# Design review: a minibinder against TsaE

The target is the bacterial tRNA threonylcarbamoyladenosine biosynthesis protein TsaE.

Target sequence: MKTETFYTNSPEETKELGRRVGSSLKRGDVVALLGNLGSGKTVFVQGIAEGLGIKGHVRSPSFTIVNEYHGNIPLYHIDLYRLGNPDELTAIGIEDYFYTDGVTVIEWAETALDLLPPKYILIKFSCTDENIRRIEILSDG

Starting binder sequence: SEAEREREEFERVLAAARRRLRRTKREGSAEEFQDQADRTAAVMRFLYGENPEFMRELAAMLEEEAQ

The predicted pose of the binder on its target:
Amino acid sequence: MKTETFYTNSPEETKELGRRVGSSLKRGDVVALLGNLGSGKTVFVQGIAEGLGIKGHVRSPSFTIVNEYHGNIPLYHIDLYRLGNPDELTAIGIEDYFYTDGVTVIEWAETALDLLPPKYILIKFSCTDENIRRIEILSDG
Amino acid sequence: SEAEREREEFERVLAAARRRLRRTKREGSAEEFQDQADRTAAVMRFLYGENPEFMRELAAMLEEEAQ
Repeated sequence: MKTETFYTNSPEETKELGRRVGSSLKRGDVVALLGNLGSGKTVFVQGIAEGLGIKGHVRSPSFTIVNEYHGNIPLYHIDLYRLGNPDELTAIGIEDYFYTDGVTVIEWAETALDLLPPKYILIKFSCTDENIRRIEILSDG
Repeated sequence: SEAEREREEFERVLAAARRRLRRTKREGSAEEFQDQADRTAAVMRFLYGENPEFMRELAAMLEEEAQ
């Protein structure tokens, strides 16, 4: 497994990193995002969508839990912030979104880690100061 | 406090990792178990590698599950 570390100095740079990652993603990829509120996760997902060639406005799915964006490679954007335990995840059938012909991106993935497929991309967001984000990517290499 | 929240998160993530290792041991080969254990170690080090106490607890869990 391989770790890559990036530093961004603005939301625009965070989005550009997301675009680069999105352009490298393949059908069936699962991306798990961890980090505190305001750490740049949703801006990064907007970048991923752009890298996949998806048109439209990407927003975090606060109450819907899952937003689907159509394209040549569809994007399933999942936010688990309000779901605290594995039984709730199973009850809504969240695992169906881990085995698609598109890309699945999960914000607040901590509670679902044991449900994810064997291979996934893990991305950790942290703030080092007001304008700087540290974005660490763990992948199979 | 932030430390208390991080401890609670770590315990939840560690328990999830243990469940997955036990599932893999039950359902997979010795090679598949070792591959999952190596992945678990990499993921937990990635998430919590700056906390030595958490890393010691991870090591203890991995040793226990390998028996």

All structures and effects on binding are a prediction model's informed guesses, and none has been measured.

## 1. E9I/R39N/V43L

Binder Glu9 lies against the like-charged target Glu110. Binder Arg39 touches target Met1 and Lys119, hydrogen-bonds to the Pro118 backbone and forms a salt bridge with Asp140. Binder Val43 grazes target Tyr120, Leu122 and Leu138.

Predicted engagement of the target wanes in this variant, so the starting design remains the current lead. Ile9 meets target Thr111 and Leu43 meets target Leu138, but Asn39 retains only Met1. The shorter side chain at 39 may lose more than the others gain.

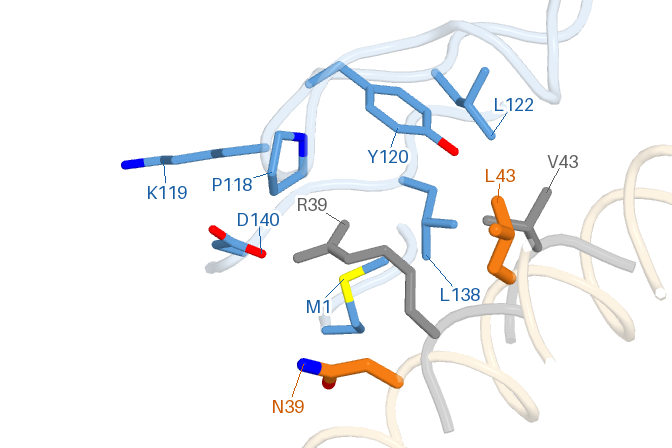
R39N/V43L near target Met1, Pro118 and Leu138, with old side chains gray, new ones orange and target residues blue. Throughout, dashed lines are the polar contacts of just the one model drawn; a bond that most other predictions lack is treated as absent in the text.

## 2. A42K

Binder Ala42, on helix 2, brushes target Met1 and Leu138.

My guess from the model is that A42K weakens binding, and it is dropped. Lys42 rests on target Met1 and finds no acidic partner. A long, charged side chain probably suits this nonpolar spot poorly.

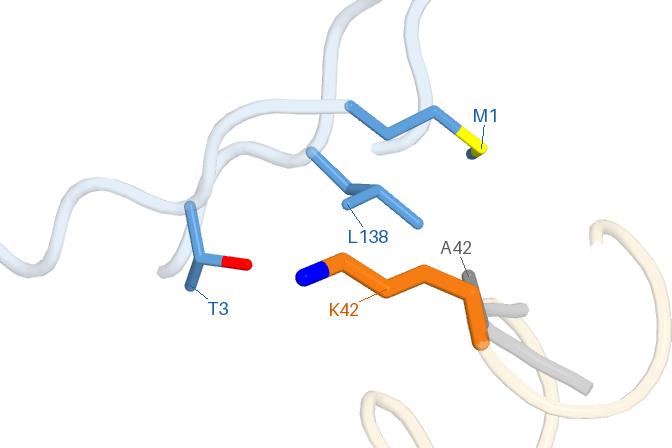
A42K beside target Met1, Thr3 and Leu138.

## 3. R39F

Binder Arg39, which reaches target Met1, Pro118, Lys119 and Asp140, now changes alone.

Given R39F, the binder is expected to bind better, and this variant becomes the current lead. Phe39 nestles against target Met1, Pro118, Lys119 and Tyr120, and its ring packing apparently outweighs the lost hydrogen bond and salt bridge. On helix 1, binder Arg12 replaces Arg19 as the partner of target Asp114.

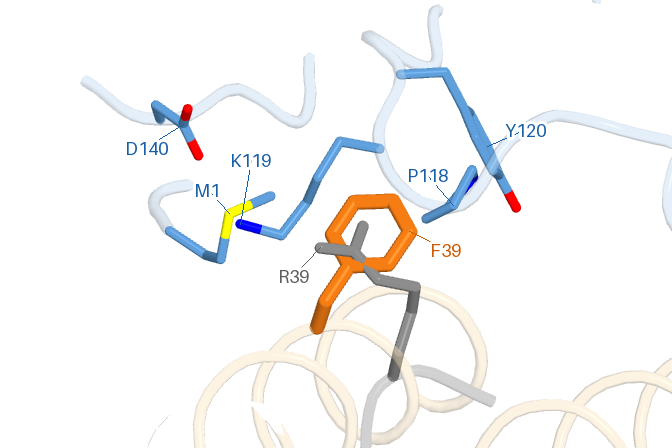
R39F among target Met1, Pro118, Lys119, Tyr120 and Asp140.

## 4. E9M/D38E

In the current lead, binder Glu9 rests on target Leu113, while binder Asp38 has no consistent contact.

The computed verdict is that E9M/D38E leaves binding about the same, and neither mutation is kept. Met9 spans target Thr111 and Leu113, and Glu38 only skims target Met1. The added packing seems too modest to matter here.

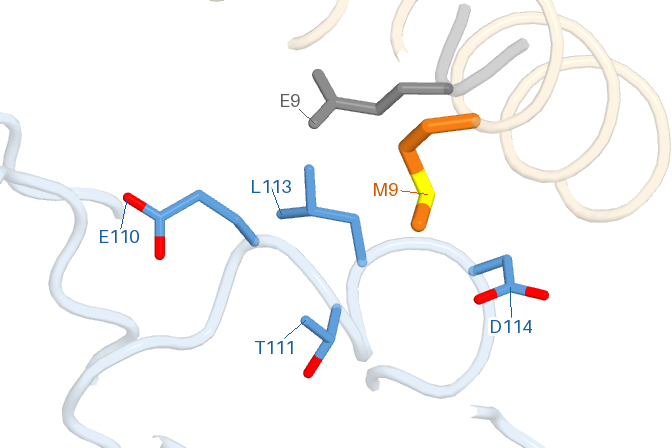
E9M near target Glu110, Thr111, Leu113 and Asp114.

## 5. E9N/Q34E/F39R

Binder Glu9 touches target Leu113, binder Gln34 has no regular partner, and binder Phe39 covers target Met1 and the Pro118–Tyr120 loop.

With these mutations, the binder's modelled grip loosens greatly, and the current lead stands. No reliable pose emerges. Losing the helpful ring probably contributes, but the starting design docks with Arg39, so the other mutations may share responsibility.

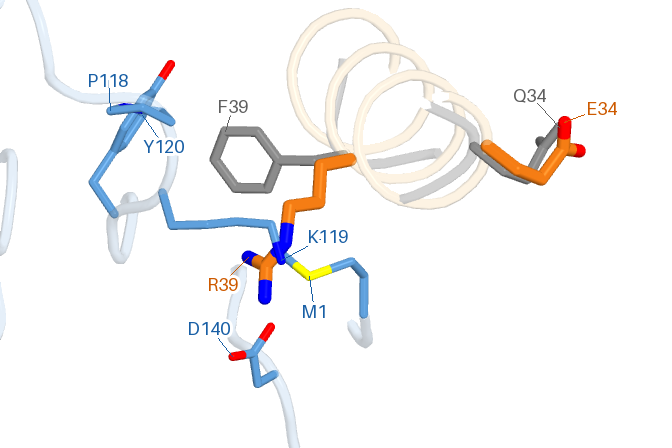
F39R/Q34E laid onto the earlier design's pose, near target Met1, Pro118, Tyr120 and Asp140.

## 6. E9M

Binder Glu9, lying against target Leu113, is the only residue replaced.

Predicted engagement of the target persists essentially unchanged, so the current lead stays. Met9 again reaches target Thr111 and Leu113, while binder Val13 picks up target Asp114 and binder Leu47 picks up target Leu113. The match with variant 4 suggests that D38E does little there.

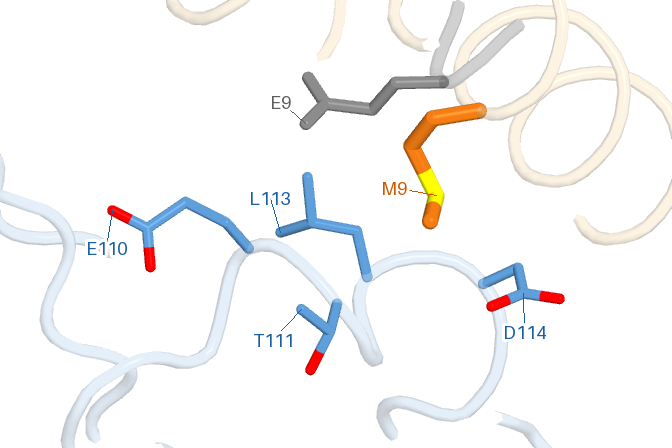
E9M beside target Thr111 and Leu113, with Glu110 and Asp114 also drawn.

## 7. E9M/V43A/M44I

Binder Glu9 contacts target Leu113, binder Val43 sits on target Tyr120 and Leu138, and binder Met44 makes no lasting contact.

My guess from the prediction is that this combination strengthens binding, and all three mutations enter the current lead. Met9 packs as before, Ala43 only brushes the target, and Ile44 stays off it. Binder Phe46 gains target Ile137. Since E9M alone is neutral, the gain seems to need V43A, M44I or both, perhaps to help helix 2 settle against the target's strands.

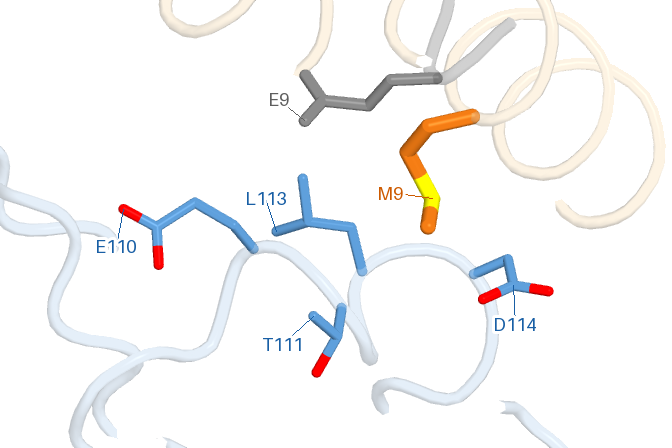
E9M with target Glu110, Thr111, Leu113 and Asp114.

## 8. Q34R/F54L/Q67R

Binder Gln34 on helix 2, Phe54 on helix 3 and the terminal Gln67 all lack stable target contacts.

If the binder is given these mutations, it is expected to bind much as before, and they are set aside. The new residues also stay clear of the target, which probably explains the result. Target Asp114 merely trades a contact with binder Ala16 for one with binder Met9.

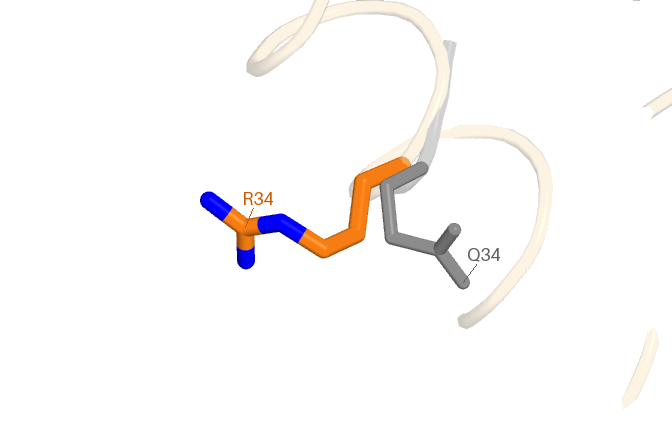
Q34R, with no target residue near enough to draw.

## 9. R20W/Q36E/F39W

Binder Arg20 hydrogen-bonds to the backbone of target Leu116 and lies on Pro117 and Pro118. Binder Gln36 touches target Pro118 and bonds to its backbone, beside the patch covered by binder Phe39.

The model's assessment is that this variant binds far worse, and it is discarded. Its placement is too uncertain to show contacts. Glutamate cannot donate a hydrogen bond as glutamine can, and the tryptophans may crowd the loop, but these effects cannot be separated.

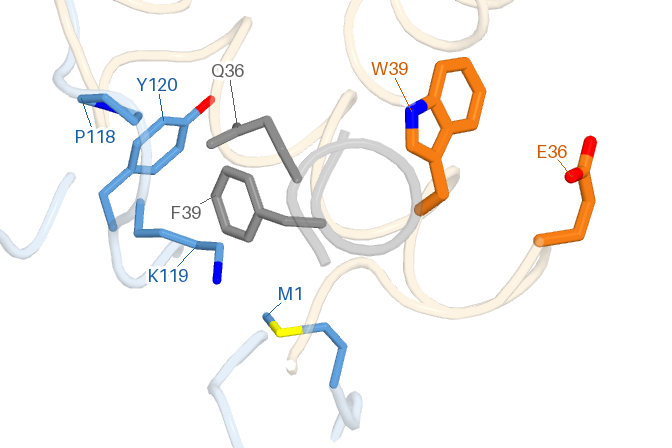
F39W/Q36E superimposed on the earlier design's pose, with target Met1, Pro118, Lys119 and Tyr120.

## 10. R20L/Q36M/F46N

Binder Arg20 and Gln36 hold the target backbone at Leu116 and Pro118. Binder Phe46 lies across target Thr3, Leu122, Lys124, Glu136, Ile137 and Leu138, with a backbone hydrogen bond to Lys124.

So altered, the binder has a far looser predicted grip, and the current lead is retained. The pose changes: Leu20 meets target Leu113, Met36 meets target Met1, Tyr120, Leu122 and Leu138, and the Asn46 backbone bonds to target Asn36. Removing the ring and the loop hydrogen bonds together plausibly frees the binder to shift.

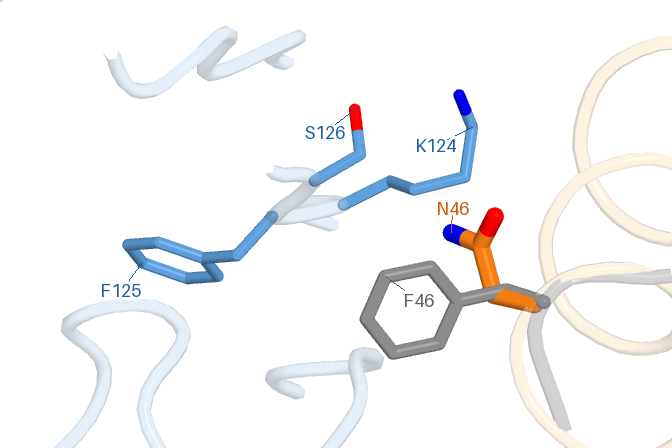
F46N with the old binder laid onto the variant's pose, near target Lys124, Phe125 and Ser126.

## 11. R12M/F46L

Binder Arg12 forms a salt bridge with target Asp114, and binder Phe46 covers the target's strands.

Computed engagement of the target wanes sharply, and neither mutation is adopted. Met12 touches target Thr111, while binder Arg19 takes over the salt bridge. Leu46 keeps target Leu122, Lys124 and Glu136 but loses Thr3, Ile137 and Leu138. Reduced coverage of the strands is a likely cause, although helix 1 loses contacts too.

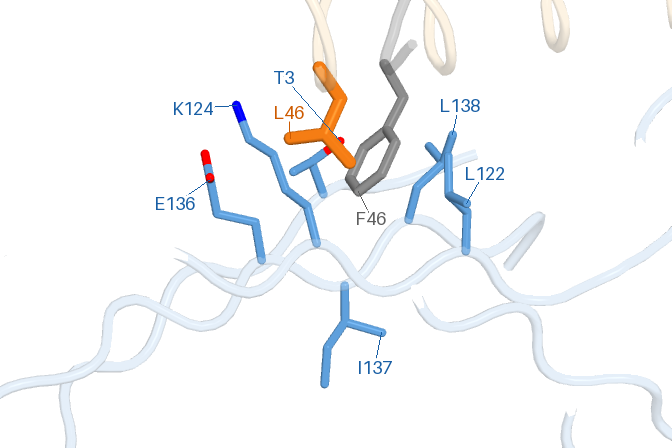
F46L among target Thr3, Leu122, Lys124, Glu136, Ile137 and Leu138.

## 12. R20E/A43V

Binder Arg20 runs along target Leu116–Pro118, and binder Ala43 lightly touches target Tyr120, Leu122 and Leu138.

My reading of the prediction is that binding stays about level, so the current lead holds. Glu20 keeps only target Pro118, Val43 packs more fully, and binder Phe46 loses target Ile137. Arginine's hydrogen bond looks dispensable, though the two mutations could offset each other.

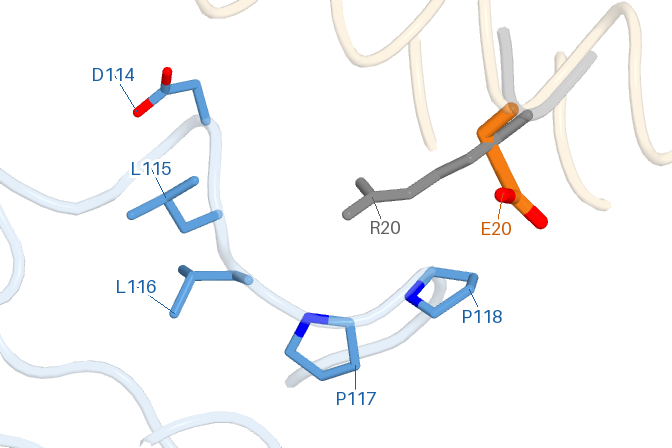
R20E alongside target Asp114 through Pro118.

## 13. R20A/D35R/F39K

Binder Arg20 contacts target Leu116–Pro118, binder Asp35 grazes target Lys119, and binder Phe39 rests on target Met1 and Pro118–Tyr120.

Given these mutations, the binder is predicted to bind far worse, and they are rejected. The model finds no convincing pose. Possible causes are the loss of ring packing and the added positive charge near target Lys119.

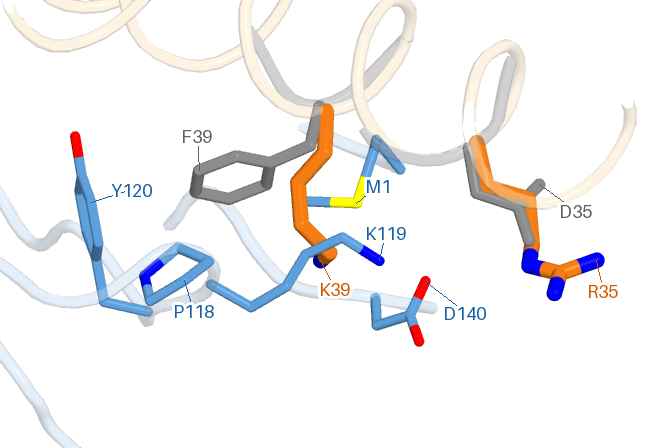
F39K/D35R placed on the earlier design's pose, near target Met1, Lys119, Tyr120 and Asp140.

## 14. R19Q/R20Q

Binder Arg19 has no steady partner in the current lead. Binder Arg20 bonds to the backbone of target Leu116 and touches Pro117 and Pro118.

The computed verdict is that R19Q/R20Q improves binding, making this variant the current lead. Gln19 stays free, and Gln20 keeps only target Pro118. The contacts do not explain the gain, though less charge repulsion along the arginine-rich helix 1 is one possibility.

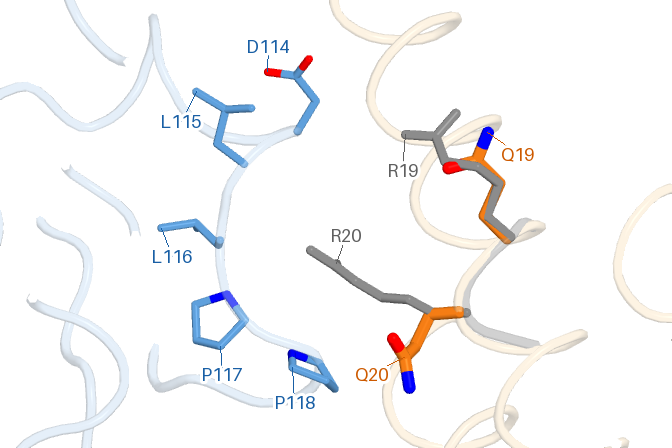
R19Q/R20Q beside target Asp114, Leu116, Pro117 and Pro118.

## 15. A16V/D35Y/L47E

Binder Ala16 sits against target Asp114, binder Asp35 skims target Lys119, and binder Leu47 bridges target Leu113 and Leu122.

These changes greatly loosen the modelled grip, and none is carried forward. No dependable pose is available. Placing a carboxylate between two target leucines is probably costly, and the extra bulk at 16 and 35 may also interfere.

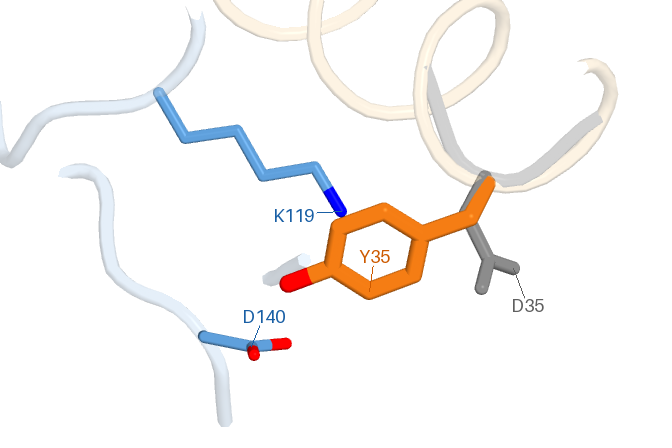
D35Y overlaid on the earlier design's pose, near target Lys119 and Asp140.

## 16. V13I/Q20N/F46W

Binder Val13 touches target Leu113 and Asp114, binder Gln20 touches target Pro118, and binder Phe46 spans the strands.

Predicted engagement falls steeply, leaving the current lead in place. Ile13 and Asn20 keep the same partners, whereas Trp46 gains target Ile123 but loses Thr3, Ile137 and the backbone bond to Lys124. Binder Met9 and Ala42 also lose packing. The larger ring may seat poorly, although it is not tested alone.

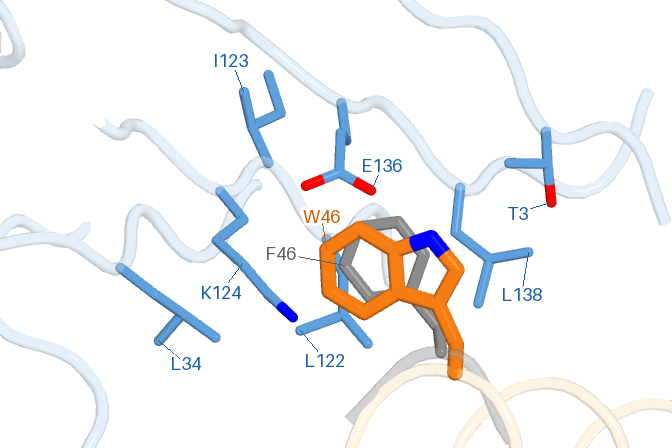
F46W among target Thr3, Leu122, Ile123, Lys124, Glu136 and Leu138.

## 17. Q20R/F39H/A43V

Binder Gln20 rests on target Pro118, binder Phe39 covers target Met1 and Pro118–Tyr120, and binder Ala43 makes only glancing contacts.

With this set, the binder is expected to bind far worse, so it is not kept. Arg20 regains the target Leu116 backbone, Val43 meets target Tyr120 and Leu138, and His39 swaps packing on target Pro118 for a hydrogen bond to its backbone. The more polar ring is a plausible cause, but the other two mutations each undo part of an earlier improved variant.

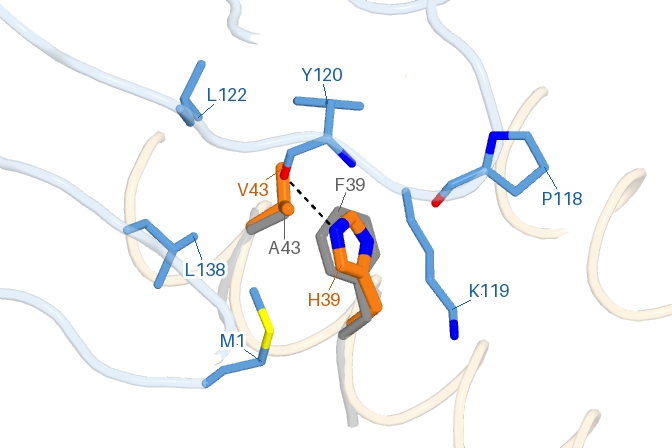
F39H/A43V near target Met1, Pro118, Tyr120 and Leu138.

## 18. R12Q/F46W/Y48M

Binder Arg12 pairs with target Asp114, binder Phe46 lies on the strands, and binder Tyr48 brushes target Leu113.

The model rates this variant a far weaker binder, and the current lead stays. It yields no trustworthy pose. Sharing Trp46 with variant 16 suggests a poor fit for that ring, perhaps compounded by removal of the Arg12 salt bridge.

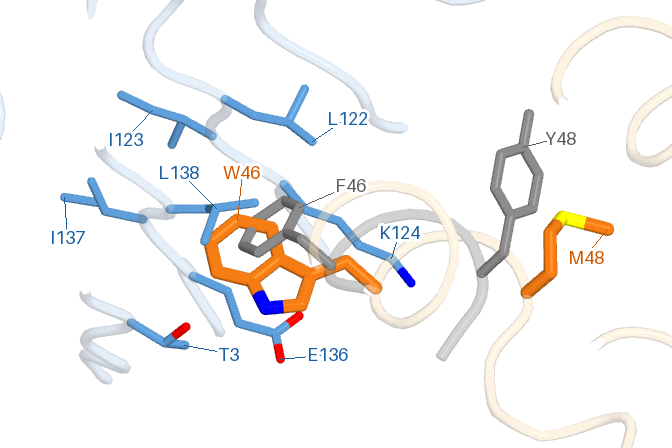
F46W/Y48M laid onto the earlier design's pose, with target Thr3, Leu122, Lys124 and Leu138.

## 19. R12K/F39V/F46M

Binder Arg12 holds target Asp114, while binder Phe39 and Phe46 cover the target's loop and strands respectively.

The binder's predicted grip slackens severely, and the variant is dropped. Its position on the target is unresolved. Lysine preserves the charge at 12, so replacing both flat rings with smaller side chains seems the likelier cause.

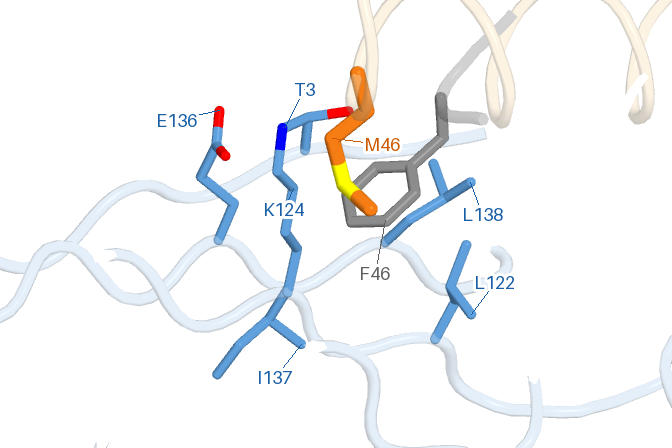
F46M set on the earlier design's pose, with target Thr3, Leu122, Lys124 and Glu136.

## The resulting design

The best design is variant 14, which carries E9M/R19Q/R20Q/R39F/V43A/M44I. It is predicted to bind far better than the starting design, with a confidently modelled interface.

Final binder sequence: SEAEREREMFERVLAAARQQLRRTKREGSAEEFQDQADFTAAAIRFLYGENPEFMRELAAMLEEEAQ

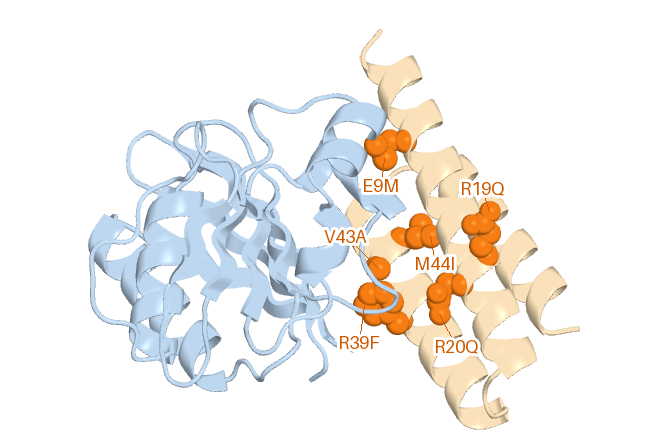
The whole final complex, with the target pale blue, the binder pale orange and side chains that differ from the start as orange spheres.

## What TsaE wants from a binder

The predictions favor two phenylalanines on binder helix 2. Phe39 covers target Met1 and Pro118–Tyr120, and R39F is the only mutation that helps on its own. Phe46 covers the target strands around Leu122, Lys124 and Leu138. Every variant that replaces either ring, even with another aromatic, fares far worse, though each also carries other mutations.

Around these anchors, the favored binder has a nonpolar Leu47 between target Leu113 and Leu122, a hydrogen-bond donor at Gln36 for the target Pro118 backbone, and a small Ala42. Ala43 and Ile44 help as part of a group with Met9. On helix 1, Met9 and Val13 pack against target Leu113, while Arg12 and Ala16 meet target Asp114, the arginine through a salt bridge. Glutamines at 19 and 20 are preferred, as a pair, to arginines.

The predictions argue against lysine at binder position 42 and, less directly, against charge at 47 or a smaller, larger or more polar side chain at 39 or 46. Extra contacts alone do not ensure better predicted binding, so the safest designs preserve the fit of both rings.